# Editing a minibinder against a VbhA family antitoxin

The target was an antitoxin VbhA family protein from Bacteroidales, or possibly one domain of it.

Target sequence: MTIIKTQPHIDLDEYIRQGEPSQKEKASIWQTAIGLQAVDGLHTSEYLRDTACKHIEGEIDIDEARELIRSYYQSKTLREPDDEEKQEADNVSANITKILSSQTLDFSTGDLLAELI

Starting minibinder: GILRLENDDARAIIDGDRVTVEIEGRTYTGELDSPPVDPADIRELRRPLRKFLRDDFDVRFEDGSSEALAAFAYLLAN

Backbone model:
């Protein structure tokens, strides 16, 4: 049995370049969703990015990821004070990821989504 | 294909290039064209859609296709 340790700071670009096919697909979708927040001048939290990594790794599904974000912002003890203004971007990013994950993307749609960022 | 998003307060329907958002008792309708959509029209649709996307909703595809997803992403990016 092989125990594989994952780096806690793997970013989305690393998953896109070097991940398994399912990890590449998930990471591309998350990168698109997060990038759309920057179009509106919004920023996502580190908690969202950590949650996205858990989803990419297969530890949680997208609905579990959405619930983790919801709970984070409802918690007065877990939520970092600097993250309060990031709630909309985090929630919208997770919800966009759910929508974009609902169908297998074809090649041309995947390219279009990548270009929007 | 048809992408349908719905919660207690709002719904959004993306049918090919046609987008309808019903929120706060208002209906916003627009189309995405081969030539770019007027940015003012996009802004009129994007803001209510983002407000809808902030909250929980049910997602449905009816004969879903990549075109509805691409239109959805294009609308949010512009």
């Amino acid at each position: 049995m092989t125990i594989i340790k994952t780096q806690p700071h793997i970013d989305l670009d690393e998953y896109i370049r070097q991940g398994e096919p399912s990890q590449k697909e998930k990471a591309s979708i998350w990168q698109t969703a997060i990038g759309l927040q920057a179009v509106d001048g919004l920023h996502t939290s580190e908690y969202l990015r950590d949650t996205a990594c858990k989803h990419i790794e297969g530890e949680i599904d997208i609905d579990e990821a959405r619930e983790l974000i919801r709970s984070y912002y409802q918690s007065k003890t877990l939520r970092e004070p600097d993250d309060e203004e990031k709630q909309e971007a985090d929630n919208v990013s997770a919800n966009i990821t759910k929508i974009l994950s609902s169908q297998t993307l074809d090649f041309s749609t995947g390219d279009l989504l990548a270009e929007l960022i | 294909g048809i992408l349908r998003l719905e919660n207690d307060d709002a719904r959004a329907i993306i049918d090919g290039d046609r987008v309808t958002v019903e929120i706060e008792g208002r209906t916003y309708t627009g189309e995405l064209d081969s030539p770019p959509v007027d940015p003012a029209d996009i802004r009129e649709l994007r803001r209510p859609l983002r407000k809808f996307l902030r909250d929980d909703f049910d997602v449905r595809f009816e004969d879903g296709s990549s075109e509805a997803l691409a239109a959805f992403a294009y609308l949010l990016a512009n």

All structures and binding changes described here were computed, and none was observed experimentally.

## Trial 1: D56P

D56P was predicted to be advantageous and became the baseline. In the binder loop after the first helix, D56 had formed a salt bridge with target R66, whereas proline packed against target R70. Proline restricts the backbone, so a loop held in a suitable shape may have been worth more than the charge pair.

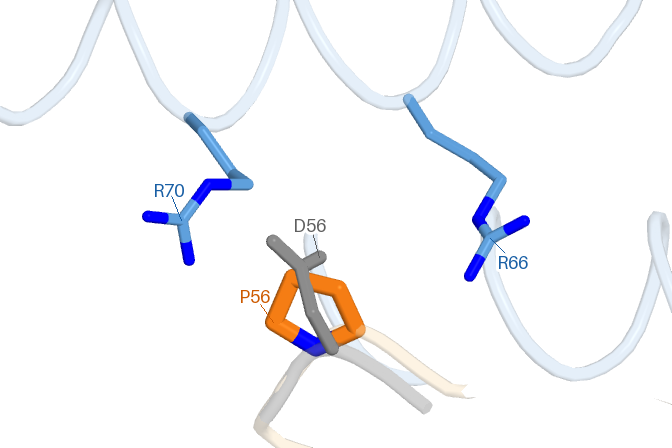
D56P near target R66 and R70, with the old side chain in gray, the new one in orange and target residues in blue. Each close-up shows one of several predicted models, with close polar atoms joined by dashes; the description keeps to bonds found in a majority of the models.

## Trial 2: D55E + L76F

With D55E + L76F, predicted affinity fell sharply. Binder loop residue D55 had made a backbone hydrogen bond to target N95, which the longer glutamate only grazed. In the binder's second helix, L76 had packed against target L36 and I96, but phenylalanine kept only L36. Binder P56 also left target R70. Either enlarged side chain could have spoiled the fit.

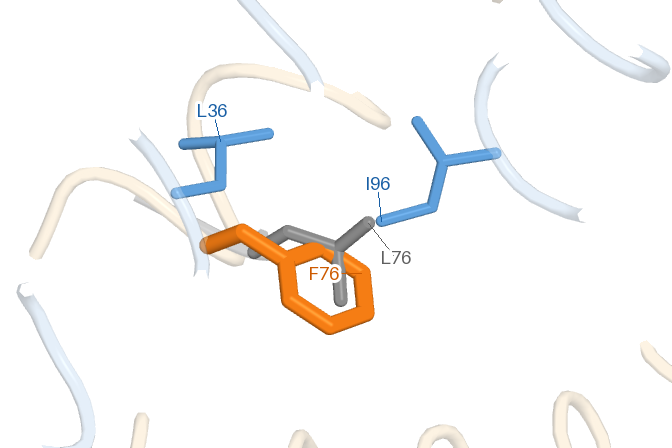
L76F with target L36 and I96.

## Trial 3: R46M + L53M

R46M + L53M came out far behind in the prediction. In the binder's first helix, R46 had paired with target D40, while L53 had packed on target V92 and hydrogen-bonded through the backbone to N95. The variant could not be placed reliably on the target. Methionine removed a charge at one site and replaced a branched side chain at the other, and either change could have been responsible.

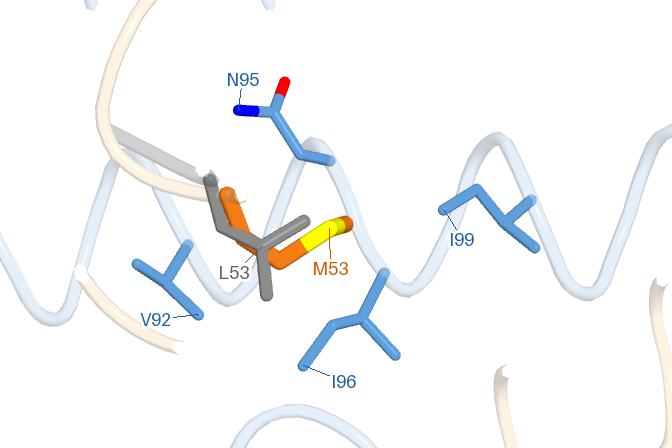
L53M with target V92, N95, I96 and I99.

## Trial 4: R54A

R54A was predicted to be damaging. Binder R54, in the first helix, had lain against target E88 and formed a salt bridge with it. Alanine merely brushed target N91, V92 and N95, and binder S65 lost its contact with target Q103. Reaching E88 probably called for a long, positively charged side chain.

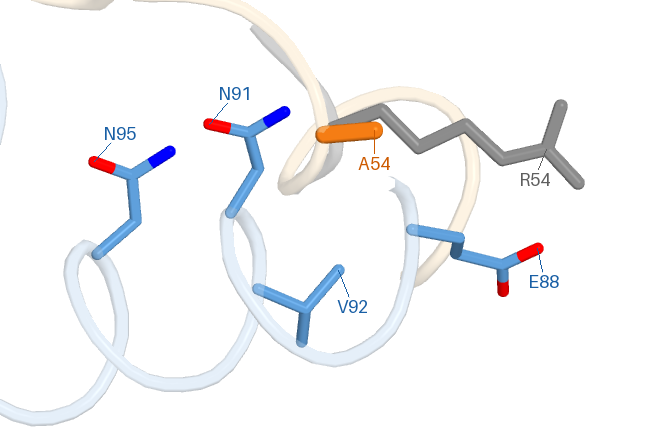
R54A with target E88, N91, V92 and N95.

## Trial 5: D55N

Predicted affinity fell steeply with D55N. Asparagine is about the size of aspartate but neutral, and it held no lasting contact with the target. The binder shifted, losing the backbone hydrogen bond to target N95, the salt bridge from its R54 to target E88, and the packing of its P56 on target R70. Aspartate's charge may have helped position the whole loop.

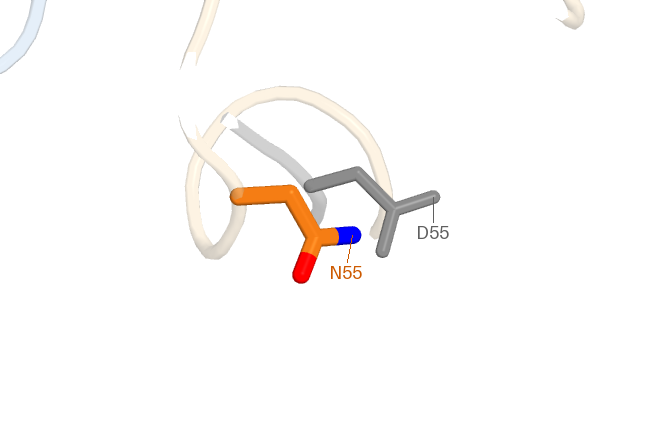
D55N, with the old binder laid onto the new pose and no target residue close enough to draw.

## Trial 6: R50Y

R50Y was predicted to be severely damaging. From the first helix, binder R50 had hydrogen-bonded to target Q37 and formed salt bridges with D40 and E88. Tyrosine kept a hydrogen bond to Q37 and packed against target L42, E88 and V92, while binder P56 lost target R70. The new packing apparently could not replace a positive charge between acidic side chains.

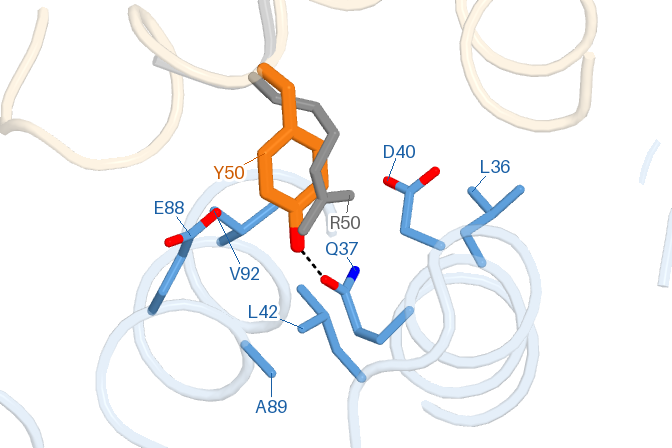
R50Y among target L36, Q37, D40, L42, E88, A89 and V92.

## Trial 7: F57E

F57E finished far behind the baseline in the prediction. Binder loop residue F57 had packed on target N95 and I99, with a backbone hydrogen bond to target R66. With glutamate, no trustworthy bound arrangement emerged. A likely explanation was that the ring had covered the nonpolar I99, where a carboxylate would give up water for little return.

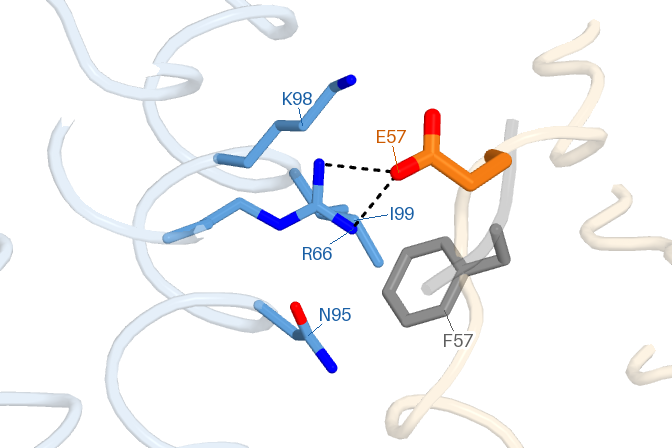
F57E with target R66, N95, K98 and I99.

## Trial 8: S65G + A77P

S65G + A77P brought a large fall in predicted affinity and left the binder's placement uncertain. Binder S65, in a loop, had rested on target Q103, while A77, late in the second helix, had only skimmed target L36, V39 and L116. Such light contacts hardly explained the loss. Proline may have distorted the end of the helix, though this trial did not isolate it.

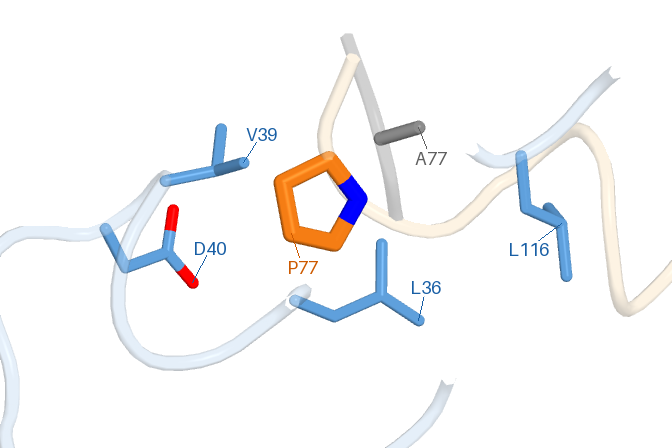
A77P with target L36, V39, D40 and L116.

## Trial 9: P56E

P56E was predicted to be highly damaging. The binder's packing on target R70 gave way to a complex that could not be modelled with confidence. Glutamate might have been expected to suit target R66 and R70, particularly as the starting design had aspartate here. The result suggested that loop shape and side-chain fit mattered more than opposite charge alone.

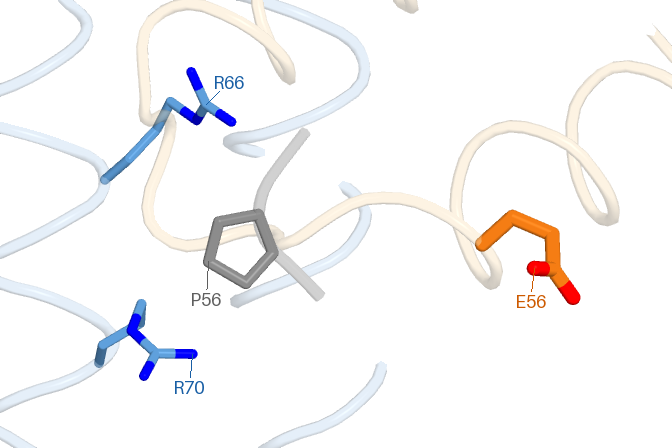
P56E near target R66 and R70, with the variant laid onto the earlier design's pose.

## Trial 10: F57D + L76A

For F57D + L76A, predicted affinity dropped a long way, and no dependable binding position was found. The edits removed the binder ring that had covered target N95 and I99 and shortened the leucine that had reached target L36 and I96. Both took away nonpolar surface. The result agreed with F57E but could not establish the cost of L76A itself.

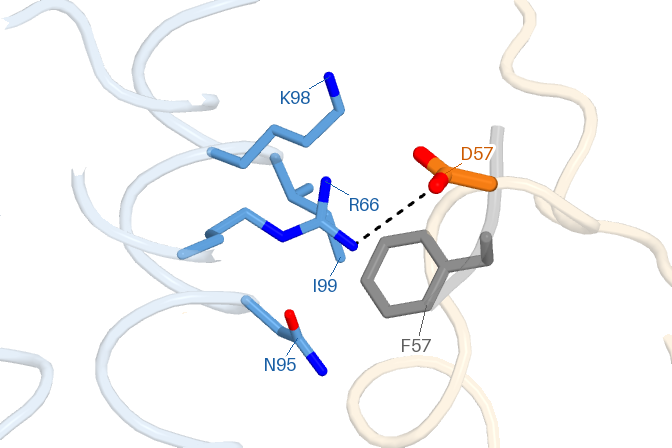
F57D with target R66, N95, K98 and I99.

## Trial 11: R54N + F57S

R54N + F57S came out a long way behind in the prediction. Binder N54 still touched target E88 and hydrogen-bonded to N91, but the salt bridge was gone. Binder S57 kept none of phenylalanine's contacts. Although binder L53 gained target I96, binder V59 left target K98, and binder F61 and S65 left target Q103. That side of the interface appeared to have loosened, with neither edit separable as the cause.

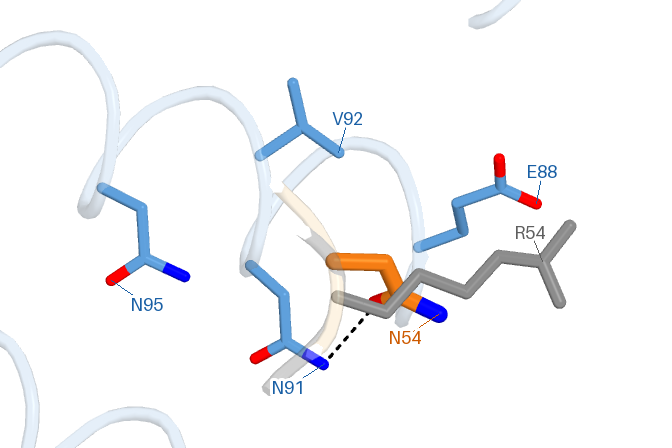
R54N with target E88, N91, V92 and N95.

## Trial 12: R46K + P48A

Predicted affinity rose with R46K + P48A, and both edits joined D56P in the baseline. Binder K46 preserved the salt bridge with target D40, while position 48 had no persistent target contact before or after. Binder L69 gained packing on target Q103 as S65 lost it, and binder R50 stopped packing on target D40 but kept their salt bridge. Alanine may have steadied the first helix, or lysine may have fitted better; the pairing left this unresolved.

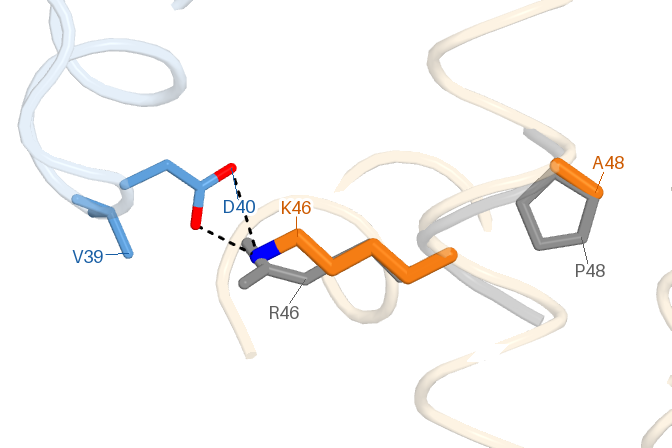
R46K + P48A with target V39 and D40.

## Trial 13: V59L

V59L was predicted to be tolerated, with no clear gain, so the baseline stayed. On a binder strand, V59 had packed against target K98. The longer leucine instead reached target I99 and S102, while binder L3 lost its contact with I99. The new packing may simply have offset the old.

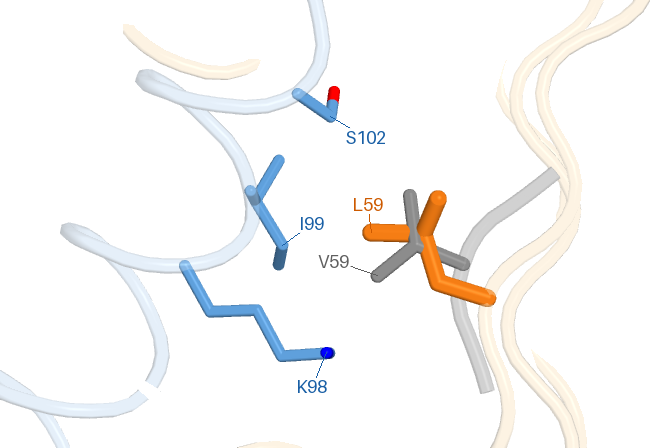
V59L with target K98, I99 and S102.

## Trial 14: D8P + I42Q

D8P + I42Q left predicted affinity essentially unchanged and was not carried forward. Binder position 8 lay in a loop and position 42 in the first helix. Neither made sustained contact with the target before or after, which probably explained why such different chemistry had so little effect.

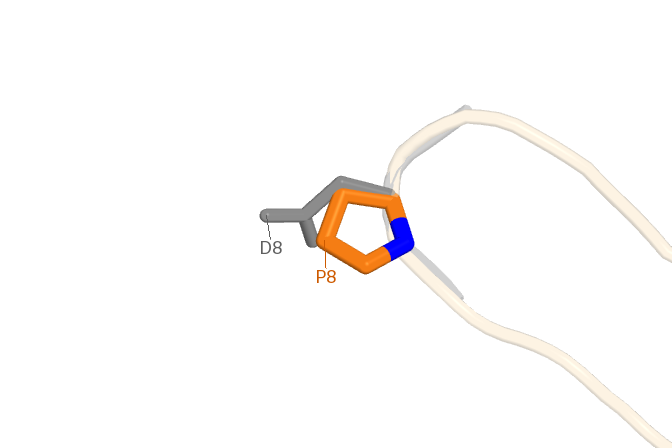
D8P, with no target residue close enough to draw.

## Trial 15: V59L + S65G

V59L + S65G came out level in the prediction, and the baseline was retained. This time binder L59 kept target K98 and added I99, while G65 grazed target Q103 as serine had. Binder L3 again lost target I99, and F57 lost its backbone hydrogen bond to target R66. Glycine's tolerance here pointed toward A77P as the problem in trial 8, although the baseline had since changed.

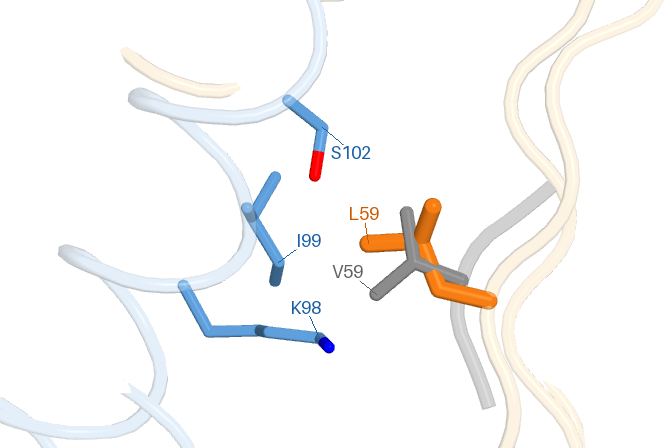
V59L with target K98, I99 and S102.

## Trial 16: F57N + S66Y

F57N + S66Y was predicted to be very damaging, yielding no convincing complex. Binder S66, in the second helix, had made no regular target contact, whereas F57 had engaged target R66, N95 and I99. Tyrosine's added bulk could not be excluded as a cause, but the loss matched the other polar replacements of F57.

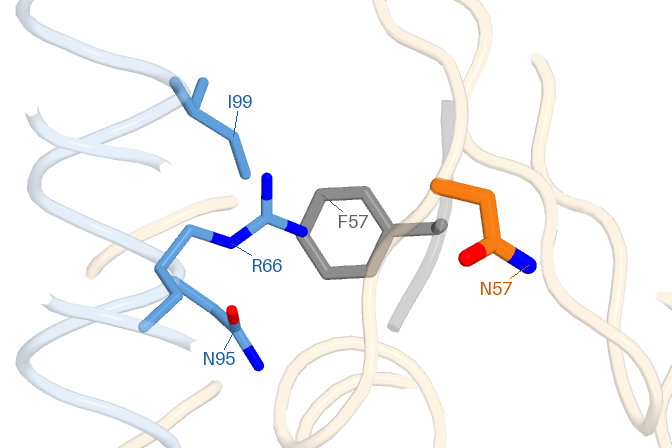
F57N near target R66, N95 and I99, with the variant laid onto the earlier design's pose.

## Trial 17: A70R + F72Y

Predicted affinity fell heavily with A70R + F72Y, both in the binder's second helix. Where alanine had made no stable contact, arginine packed on target L112 and formed a salt bridge with E115. Tyrosine kept phenylalanine's packing on target I96 and I99 and added L100. However, binder D55 lost a salt bridge with target R70 that was present in the baseline. That loss, or a hydroxyl placed among nonpolar residues, may have outweighed the added contacts.

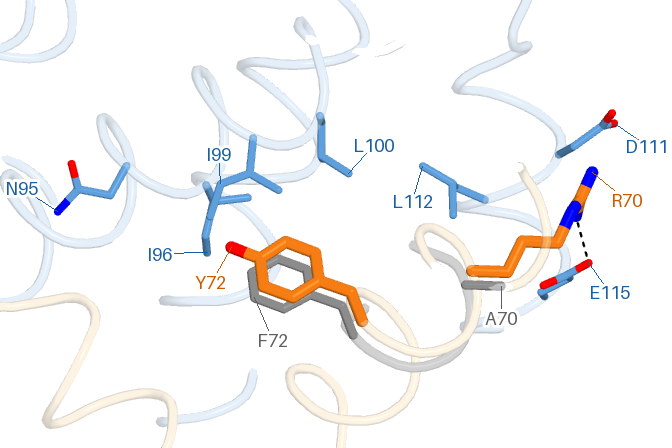
A70R + F72Y with target N95, I96, I99, L100, D111, L112 and E115.

## Trial 18: L53G + P56I

L53G + P56I ended far behind in the prediction, with no well-defined position on the target. Glycine removed the binder side chain that had packed on target V92 and may have weakened the first helix. Isoleucine replaced the proline that had rested on target R70, probably freeing the loop. Their separate effects remained unknown.

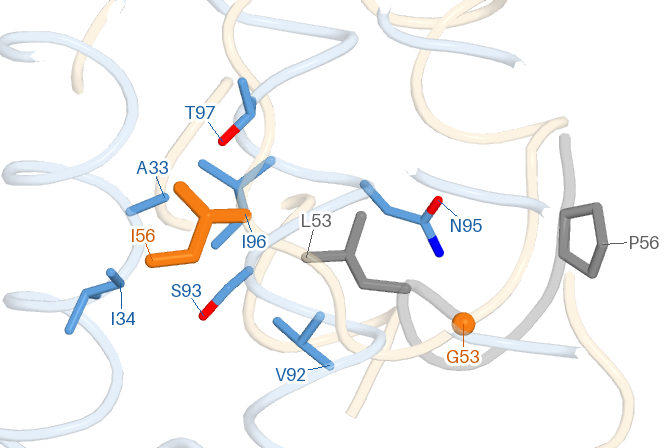
L53G + P56I with target A33, I34, V92, S93, N95, I96 and T97, the variant laid onto the earlier design's pose.

## The final design

The best design was the baseline from trial 12, carrying R46K + P48A + D56P. It came out far ahead of the start in the prediction, and its interface was modelled with confidence.

Final sequence: GILRLENDDARAIIDGDRVTVEIEGRTYTGELDSPPVDPADIRELKRALRKFLRDPFDVRFEDGSSEALAAFAYLLAN

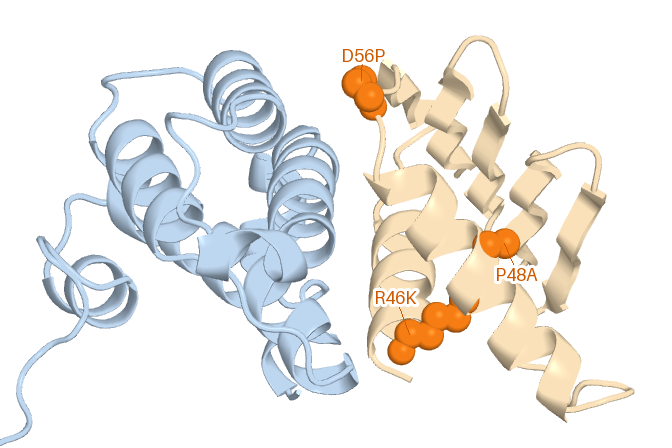
The final complex, with the target in pale blue, the binder in pale orange and side chains that differ from the start as orange spheres.

## What this target wants from a binder

The predictions favored nonpolar cover for the target's helical surface. Binder L3, L5, F57, L69 and F72 gathered around target I99, binder F72 and L76 covered target I96, and binder L53 and L76 met target V92 and L36, respectively. Every polar replacement of F57 accompanied a large predicted loss. Positions 53, 72 and 76 were changed only in pairs, so the case for keeping their exact side chains was less direct.

The target's acidic patch favored positive binder residues: lysine or arginine at 46 for D40, arginine at 50 for D40 and E88, and arginine at 54 for E88. In the following binder loop, the predictions favored aspartate at 55, engaging target N95 and R70, and proline at 56 against that same arginine. Alanine at binder position 48 was favored together with K46, while positions 8, 42, 59 and 65 accepted the substitutions tried in trials 13 to 15 without benefit.

The predictions argued against neutralizing binder R50, R54 or D55, placing glutamate at 56, making position 57 polar and, more tentatively, introducing proline at 77. They favored preserving the nonpolar cover, charge pairs and loop shape over adding contacts at their expense.